The binder, a nanobody, covers a patch of the Culicoides sonorensis protein CSON014215 where strands bearing aromatic side chains meet loops of mixed polar and hydrophobic character. No design here has been made or tested; all structures and binding effects are predictions.

Target: MFLNKEARAEIVGPTVKYLTPGSTLKLICRVLQSTEKTAYIFWYHNNRMINYDMDRGINVSTEADFHNSELTILHANKEHSGNYTCVPQNSQPASTIVHIFKEVIFSESIQLLSKQVIAENVK

Starting binder: QVQLQESGGGLEQPGGSLRLSCATSGVLSSLDVVGWYRQAPGKQRELVATFTPGSRPRYADFVEGRFTISRDNAKNTVYLQMNGLRPEDTAVYYCHAVRADRGRPTVYSYWGQGTQVTVSS

Backbone model:
Amino acid sequence: MFLNKEARAEIVGPTVKYLTPGSTLKLICRVLQSTEKTAYIFWYHNNRMINYDMDRGINVSTEADFHNSELTILHANKEHSGNYTCVPQNSQPASTIVHIFKEVIFSESIQLLSKQVIAENVK
Amino acid sequence: QVQLQESGGGLEQPGGSLRLSCATSGVLSSLDVVGWYRQAPGKQRELVATFTPGSRPRYADFVEGRFTISRDNAKNTVYLQMNGLRPEDTAVYYCHAVRADRGRPTVYSYWGQGTQVTVSS
């Protein structure tokens, strides 16, 4: 069996995403440069596998050819912050970091002084 | 570690049937993916059928409705019912199982030794 070292996952969009509480979190994993059909795509939030967490409001929808998988969380909250990893069969995984917190109104220079205020003002 | 042992291969005529079995050494319901692959001489190993808990089985296009994957959790056994056999189905058939670690993004893959299926005209 030949392992395709060039096959890799990609999570569409930036490697760091920012959301406000109550927003919909949507992540799309694509499998690139695969020469074989894959049998699975697993999702992890931090170190927890979340493919079977529908009862926790996490919906994973994977296309029949396993080249795309969509993770959806409606009404995302602070507990959904963290690292999300997509792990397809025989492919390099991909990760993105999601930060969920109240809107930051002004520049980067204010961030250091107001981080505590941002965390306390989650709506 | 999961061990897989296939059985049920053999010689058959075109249009015939075989049922392959794969005994697992652990609890079958704890595995995240089970499936069958095949490899004919000089060809790459290819997916035949796969089964994920909570989902319908999926089949390669060449199966064309002729094969059915199933499982018996009480016996920790996965099956492949093969009907309408054709000479091009001649291959070594491998059982495959996958366990995704619940505590880190690591996936463990297990293979059986294979069972020969030969379909001769």
């Amino acid at each position: 069996m030949f392992l395709n070292k060039e096959a890799r996952a990609e999570i569409v969009g930036p490697t760091v995403k920012y959301l406000t509480p109550g927003s919909t979190l949507k992540l799309i994993c694509r499998v690139l440069q695969s020469t074989e059909k894959t049998a699975y795509i697993f999702w992890y939030h931090n170190n927890r596998m979340i493919n079977y967490d529908m009862d926790r409001g996490i919906n994973v929808s994977t296309e029949a050819d396993f080249h795309n998988s969509e993770l959806t969380i409606l009404h995302a909250n602070k507990e959904h912050s963290g690292n999300y990893t997509c792990v397809p069969q025989n492919s390099q995984p991909a990760s993105t970091i999601v930060h969920i917190f109240k809107e930051v109104i002004f520049s980067e220079s204010i961030q250091l002084l107001s981080k505590q205020v941002i965390a306390e003002n989650v709506k | 570690q999961v061990q897989l042992q296939e059985s049920g291969g053999g010689l058959e005529q075109p249009g015939g049937s075989l049922r392959l079995s794969c005994a697992t050494s652990g609890v079958l319901s704890s595995l995240d993916v089970v499936g069958w692959y095949r490899q004919a001489p000089g060809k790459q190993r290819e997916l035949v059928a796969t089964f994920t808990p909570g989902s319908r089985p999926r089949y390669a296009d060449f199966v064309e409705g002729r094969f059915t994957i199933s499982r018996d959790n009480a016996k920790n056994t996965v099956y492949l019912q093969m009907n309408g056999l054709r000479p091009e189905d001649t291959a070594v058939y491998y059982c495959h199982a996958v366990r995704a670690d619940r505590g880190r993004p690591t996936v463990y893959s297990y293979w059986g030794q294979g069972t020969q299926v030969t379909v001769s005209s």

Numbering is sequential along each chain, not by an antibody scheme. Each trial edits the running best, initially the starting binder, and edits carry forward only if predicted binding improves.

## Trial 1

Problem: What follows from R to Q at position 58 (CDR2) and R to V at position 102 (CDR3)?

Solution: Predicted affinity falls sharply. Binder R58 originally hydrogen-bonds to the backbone of target E63 and A64 and lies against F66, while binder R102 rests on target M49. The variant cannot be placed reliably, leaving the cause open.

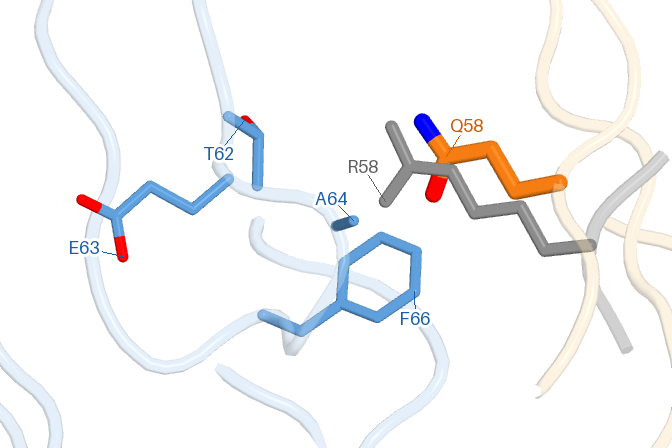
R to Q at position 58 near target E63, A64 and F66, with the old side chain gray, the new orange and the target blue. Each close-up shows one of several predicted models, with close polar atoms joined by dashes; some don't hold up in repeat predictions, and the text doesn't count them.

## Trial 2

Problem: How does R to V at position 102 fare with G to Q at position 103, both in CDR3?

Solution: The pair is predicted to be very damaging, again without a dependable binding position. Binder G103 only grazes target N47 beforehand. Valine at 102, shared with trial 1, is a suspect but is never tried alone.

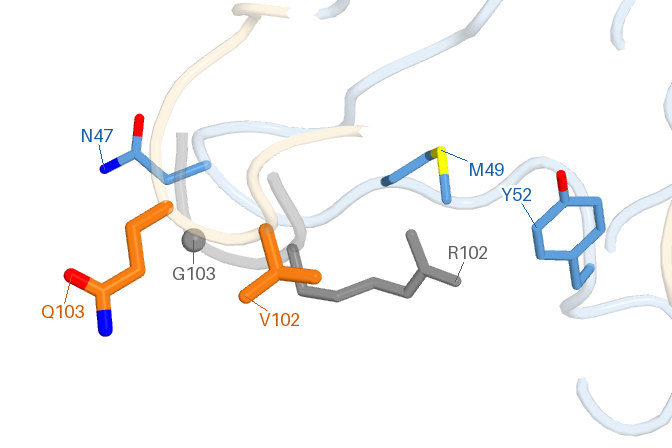
R to V at position 102 and G to Q at position 103, near target N47, M49 and Y52.

## Trial 3

Problem: What comes of T to P at position 52 (CDR2), with D to E at position 101 and G to Y at position 103 (CDR3)?

Solution: Predicted affinity rises. Binder Y103 lies against target R48, offering a broad ring that glycine lacks. Binder E101 keeps the backbone hydrogen bond to target Y44, and binder P52 brushes target A39, which binder L47 and T50 now also engage. The credit cannot be divided, and all three edits enter the running best.

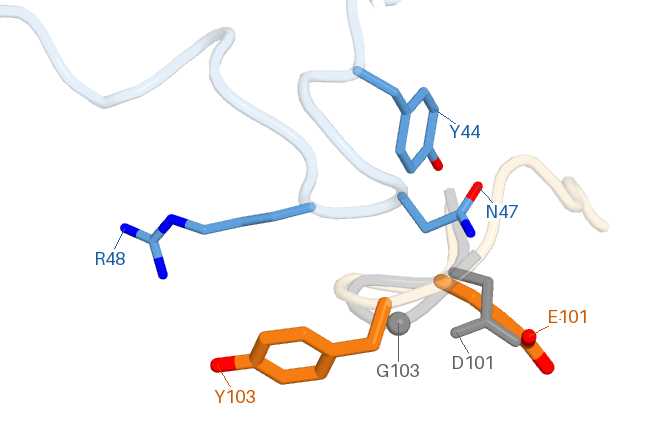
D to E at position 101 and G to Y at position 103, near target Y44, N47 and R48.

## Trial 4

Problem: How does CDR3 take A to V at position 100, E to Y at position 101 and P to M at position 105?

Solution: Predicted binding is greatly reduced. In the running best, binder A100 sits on target F42, while binder E101 and P105 meet target Y44. Larger side chains or the loss of proline's rigidity might disturb the loop, but no trustworthy complex emerges to show it.

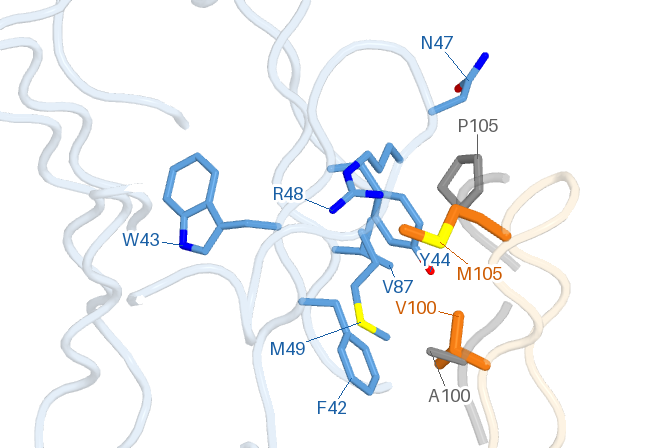
P to M at position 105 and A to V at position 100, overlaid on the earlier design's pose near target F42, Y44 and M49.

## Trial 5

Problem: What happens with T to K at position 50 and R to S at position 58 (CDR2), plus V to Y at position 98 (CDR3)?

Solution: Predicted affinity decreases steeply. The edits replace binder T50 and R58, which hydrogen-bond to the target backbone and touch its F66, and binder V98, which sits on target Y40 and F42. The variant's placement is too uncertain to explain the loss.

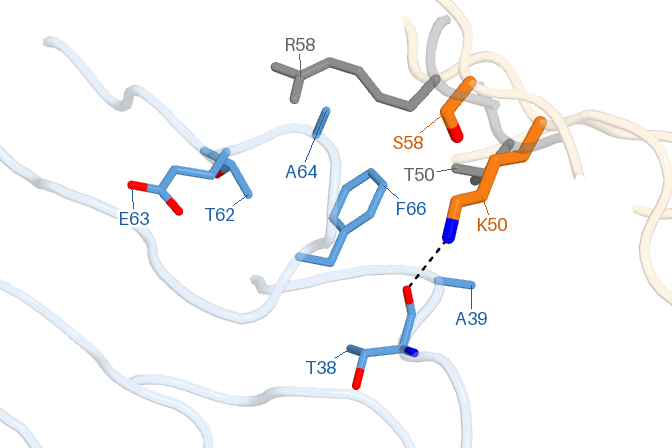
T to K at position 50 and R to S at position 58, near target A39, T62, E63 and F66.

## Trial 6

Problem: What do V to Y at position 98 and R to F at position 104 do in CDR3?

Solution: They are predicted to diminish binding greatly. Binder F104 preserves the backbone bonds to target Y44 and N47. Binder Y98 leaves target F42 and hydrogen-bonds to target Q89, which loses its bond with binder Y37. Tyrosine may be too bulky here, displacing existing contacts.

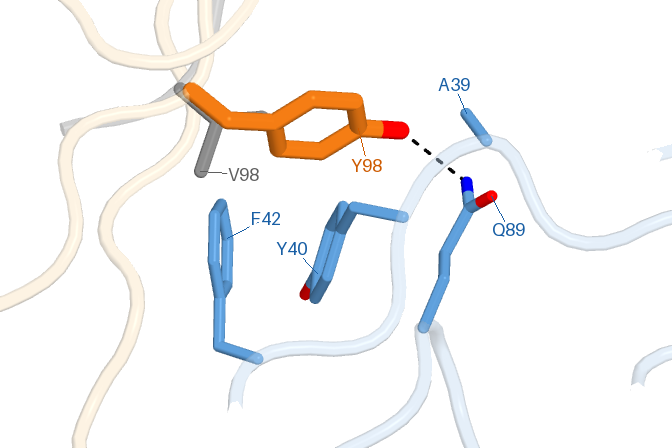
V to Y at position 98, near target A39, Y40, F42 and Q89.

## Trial 7

Problem: How do V to S at position 33 (CDR1) and R to P at position 104 (CDR3) fare?

Solution: Predicted affinity falls a long way. Binder S33 keeps target Y40 but loses F42. Binder P104 drops the backbone bonds to target Y44 and N47, and binder R102 lets go of target M49. Proline has no backbone NH to donate, which plausibly unfastens this stretch.

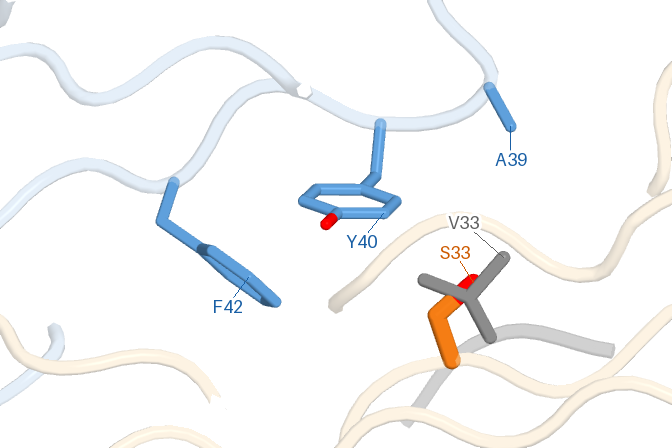
V to S at position 33, near target A39, Y40 and F42.

## Trial 8

Problem: What results from P to R at position 53 (CDR2) and S to Q at position 109 (CDR3)?

Solution: The pair is predicted to boost binding. Binder S109 has no lasting contact, whereas the longer Q109 rests on target Y40 and hydrogen-bonds to Y40, Q89 and N90. Binder R53 keeps target Y52 but gives up F42 and N51, and binder Y103 gains a hydrogen bond to target R48. The glutamine looks the likelier contributor; both edits join the running best.

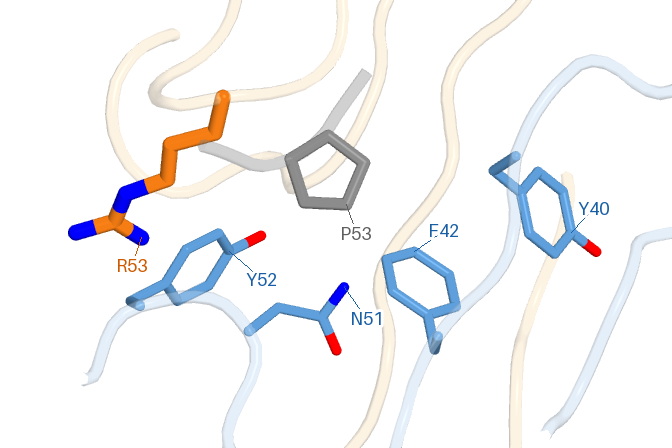
P to R at position 53, near target Y40, F42, N51 and Y52.

## Trial 9

Problem: What is the effect of D to Y at position 32 (CDR1) with R to N at position 102 (CDR3)?

Solution: Predicted binding is much reduced. Binder Y32 reaches target M49 but forfeits aspartate's hydrogen bond to target Y52. Binder N102 keeps the backbone bond to target M49, yet seems too short to lie along M49 and Y52 as arginine does. Either loss could matter.

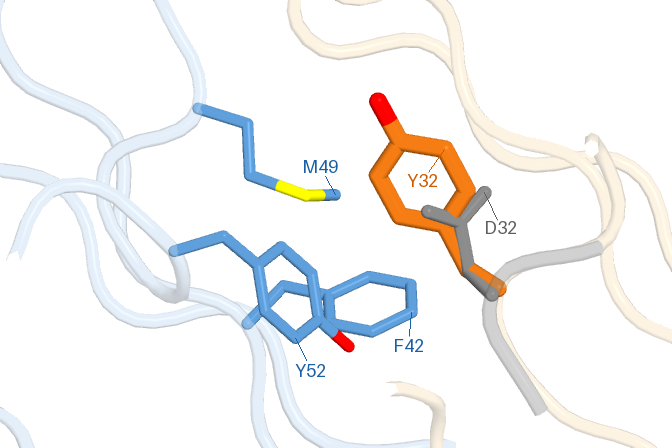
D to Y at position 32, near target F42, M49 and Y52.

## Trial 10

Problem: How does CDR3 respond to T to V at position 106 and V to L at position 107?

Solution: Predicted binding is essentially unchanged, so the running best stands. Binder position 106 only skims target Y44 either way. Binder L107 retains target F42 and trades Y40 for V87 and Q89, apparently an even exchange.

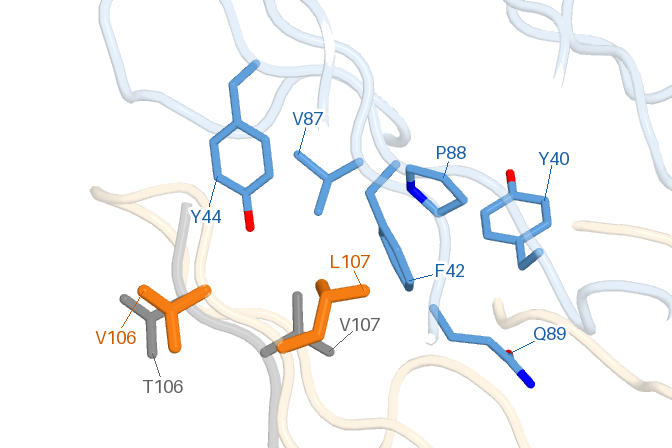
V to L at position 107 and T to V at position 106, near target Y40, F42, Y44, V87 and Q89.

## Trial 11

Problem: What follows from D to S at position 32 (CDR1) and T to F at position 50 (CDR2)?

Solution: Predicted affinity drops heavily. Binder S32 loses target Y52, while binder F50 gains target Y40 but has no hydroxyl to bond with the backbone of target A39. Binder R102 also comes close to the like charge of target R48. Added aromatic contact apparently cannot offset these changes.

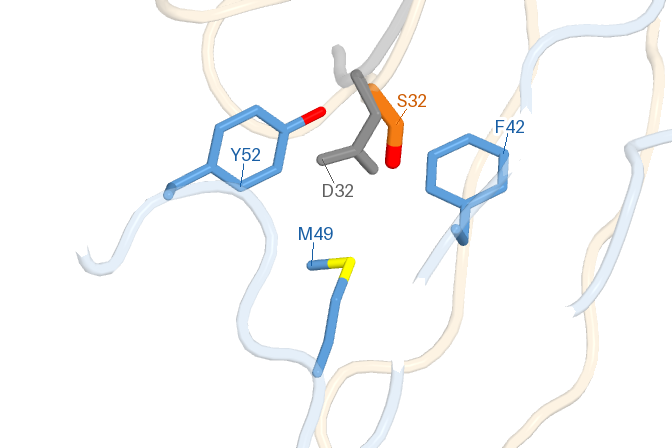
D to S at position 32, near target F42, M49 and Y52.

## Trial 12

Problem: What comes of R to A at position 58 (CDR2) and R to W at position 102 (CDR3)?

Solution: These edits are predicted to be damaging. Binder W102 preserves the contacts with target M49 and Y52, but binder A58 keeps only target F66, losing T62 and A64. The hydrogen bond from binder Y103 to target R48 also disappears, so either site may be responsible.

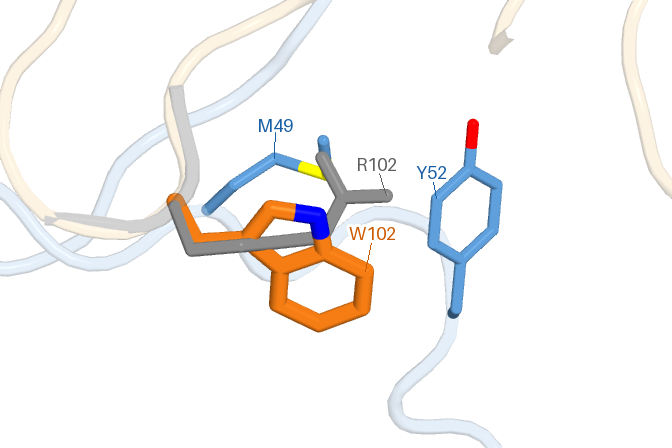
R to W at position 102, near target M49 and Y52.

## Trial 13

Problem: How does CDR2 take R to I at position 53 and R to H at position 58?

Solution: The pair is predicted to be tolerated, with no gain to carry forward. Binder I53 still touches target Y52. Binder H58 covers target A64 and F66 without arginine's bond to the T62 backbone, suggesting that this bond is dispensable.

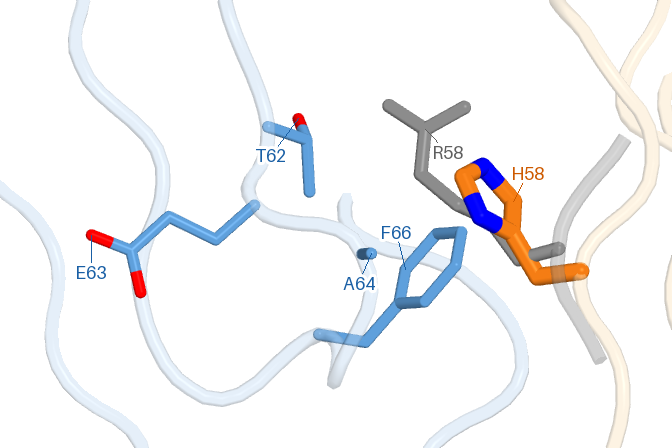
R to H at position 58, near target T62, A64 and F66.

## Trial 14

Problem: What happens in CDR3 with E to Q at position 101, R to G at position 102 and Y to H at position 103?

Solution: Predicted affinity decreases dramatically. Binder Q101 keeps its backbone bond to target Y44, but binder G102 abandons target M49 and Y52, and binder H103 loses the bond to target R48. Glycine probably removes packing and loosens the loop.

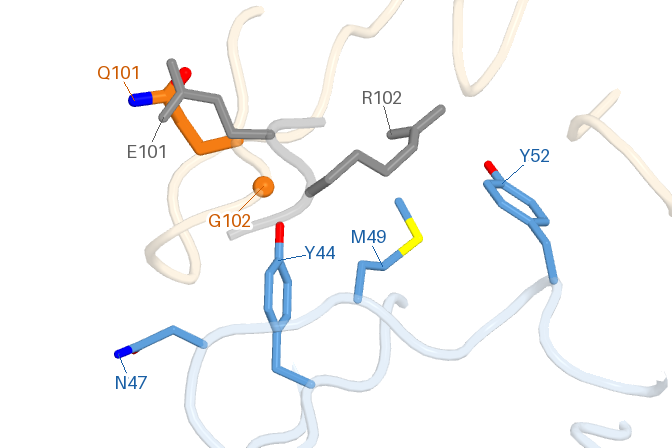
R to G at position 102 and E to Q at position 101, near target Y44, N47, M49 and Y52.

## Trial 15

Problem: What do V to S at position 33 (CDR1), R to V at position 58 (CDR2) and Q to T at position 109 (CDR3) yield?

Solution: Predicted binding is reduced. Binder S33 leaves target Y40, binder V58 retains only target F66, and binder T109 bonds only to target N90. Binder V98 and V107 also lose target Y40, so uncovering that ring may contribute.

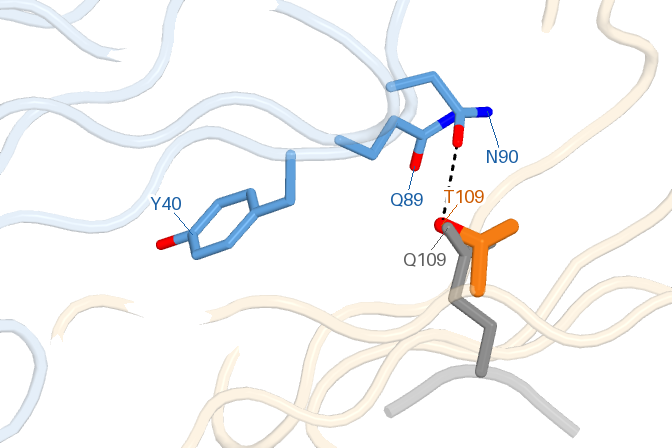
Q to T at position 109, near target Y40, Q89 and N90.

## Trial 16

Problem: How does R to I at position 53 (CDR2) fare with Q to D at position 109 (CDR3)?

Solution: Predicted affinity falls. Binder I53 keeps target Y52, while binder D109 holds target Y40 and Q89 but misses N90. Since I53 is tolerated alongside another edit in trial 13, suspicion rests on the shorter, charged aspartate.

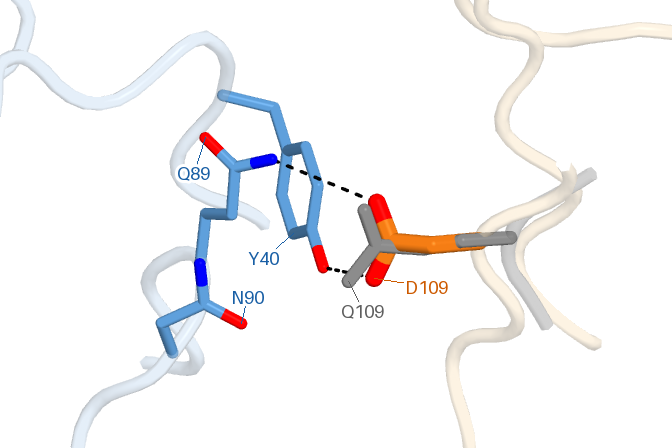
Q to D at position 109, near target Y40, Q89 and N90.

## Trial 17

Problem: What results from R to K at position 58 (CDR2) and R to S at position 102 (CDR3)?

Solution: The combination is predicted to diminish binding. Binder K58 reproduces arginine's contacts. Binder S102 keeps the backbone bond to target M49 but no longer lies against M49 or Y52, and binder Y103 loses its bond to target R48. This points toward the serine.

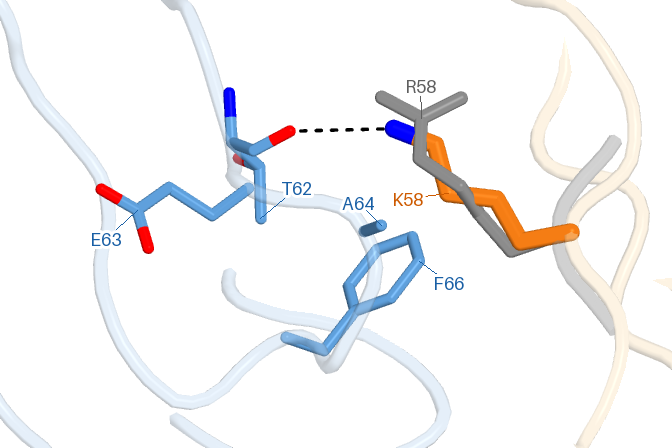
R to K at position 58, near target T62, A64 and F66.

## What the predictions favor

The overall best comes from trial 8 and has far higher predicted affinity than the start, with a confidently modelled interface. It carries P52, R53, E101, Y103 and Q109.

Final binder: QVQLQESGGGLEQPGGSLRLSCATSGVLSSLDVVGWYRQAPGKQRELVATFPRGSRPRYADFVEGRFTISRDNAKNTVYLQMNGLRPEDTAVYYCHAVRAERYRPTVYQYWGQGTQVTVSS

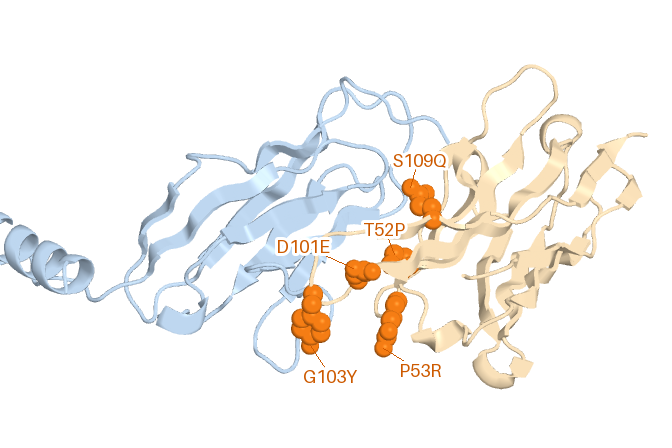
The whole final complex, with the target pale blue, the binder pale orange and side chains changed from the start as orange spheres.

Edits always come in groups, so preferences at single positions are inferences. The predictions favor compact hydrophobic side chains at binder positions 33, 98, 100 and 107 over target Y40 and F42. In CDR3, they favor backbone bonds to target Y44, N47 and M49, arginine at 102 along target M49 and Y52, and tyrosine at 103 beside target R48.

Polar partners complete the interface: binder D32 for target Y52, binder T50 for the target A39 backbone, and binder Q109 for target Y40, Q89 and N90. Binder position 58 appears to need enough bulk to cover target A64 and F66. The predictions argue against aromatic rings at binder 32, 50 and 98, proline at 104, and shorter side chains at 102 and 109.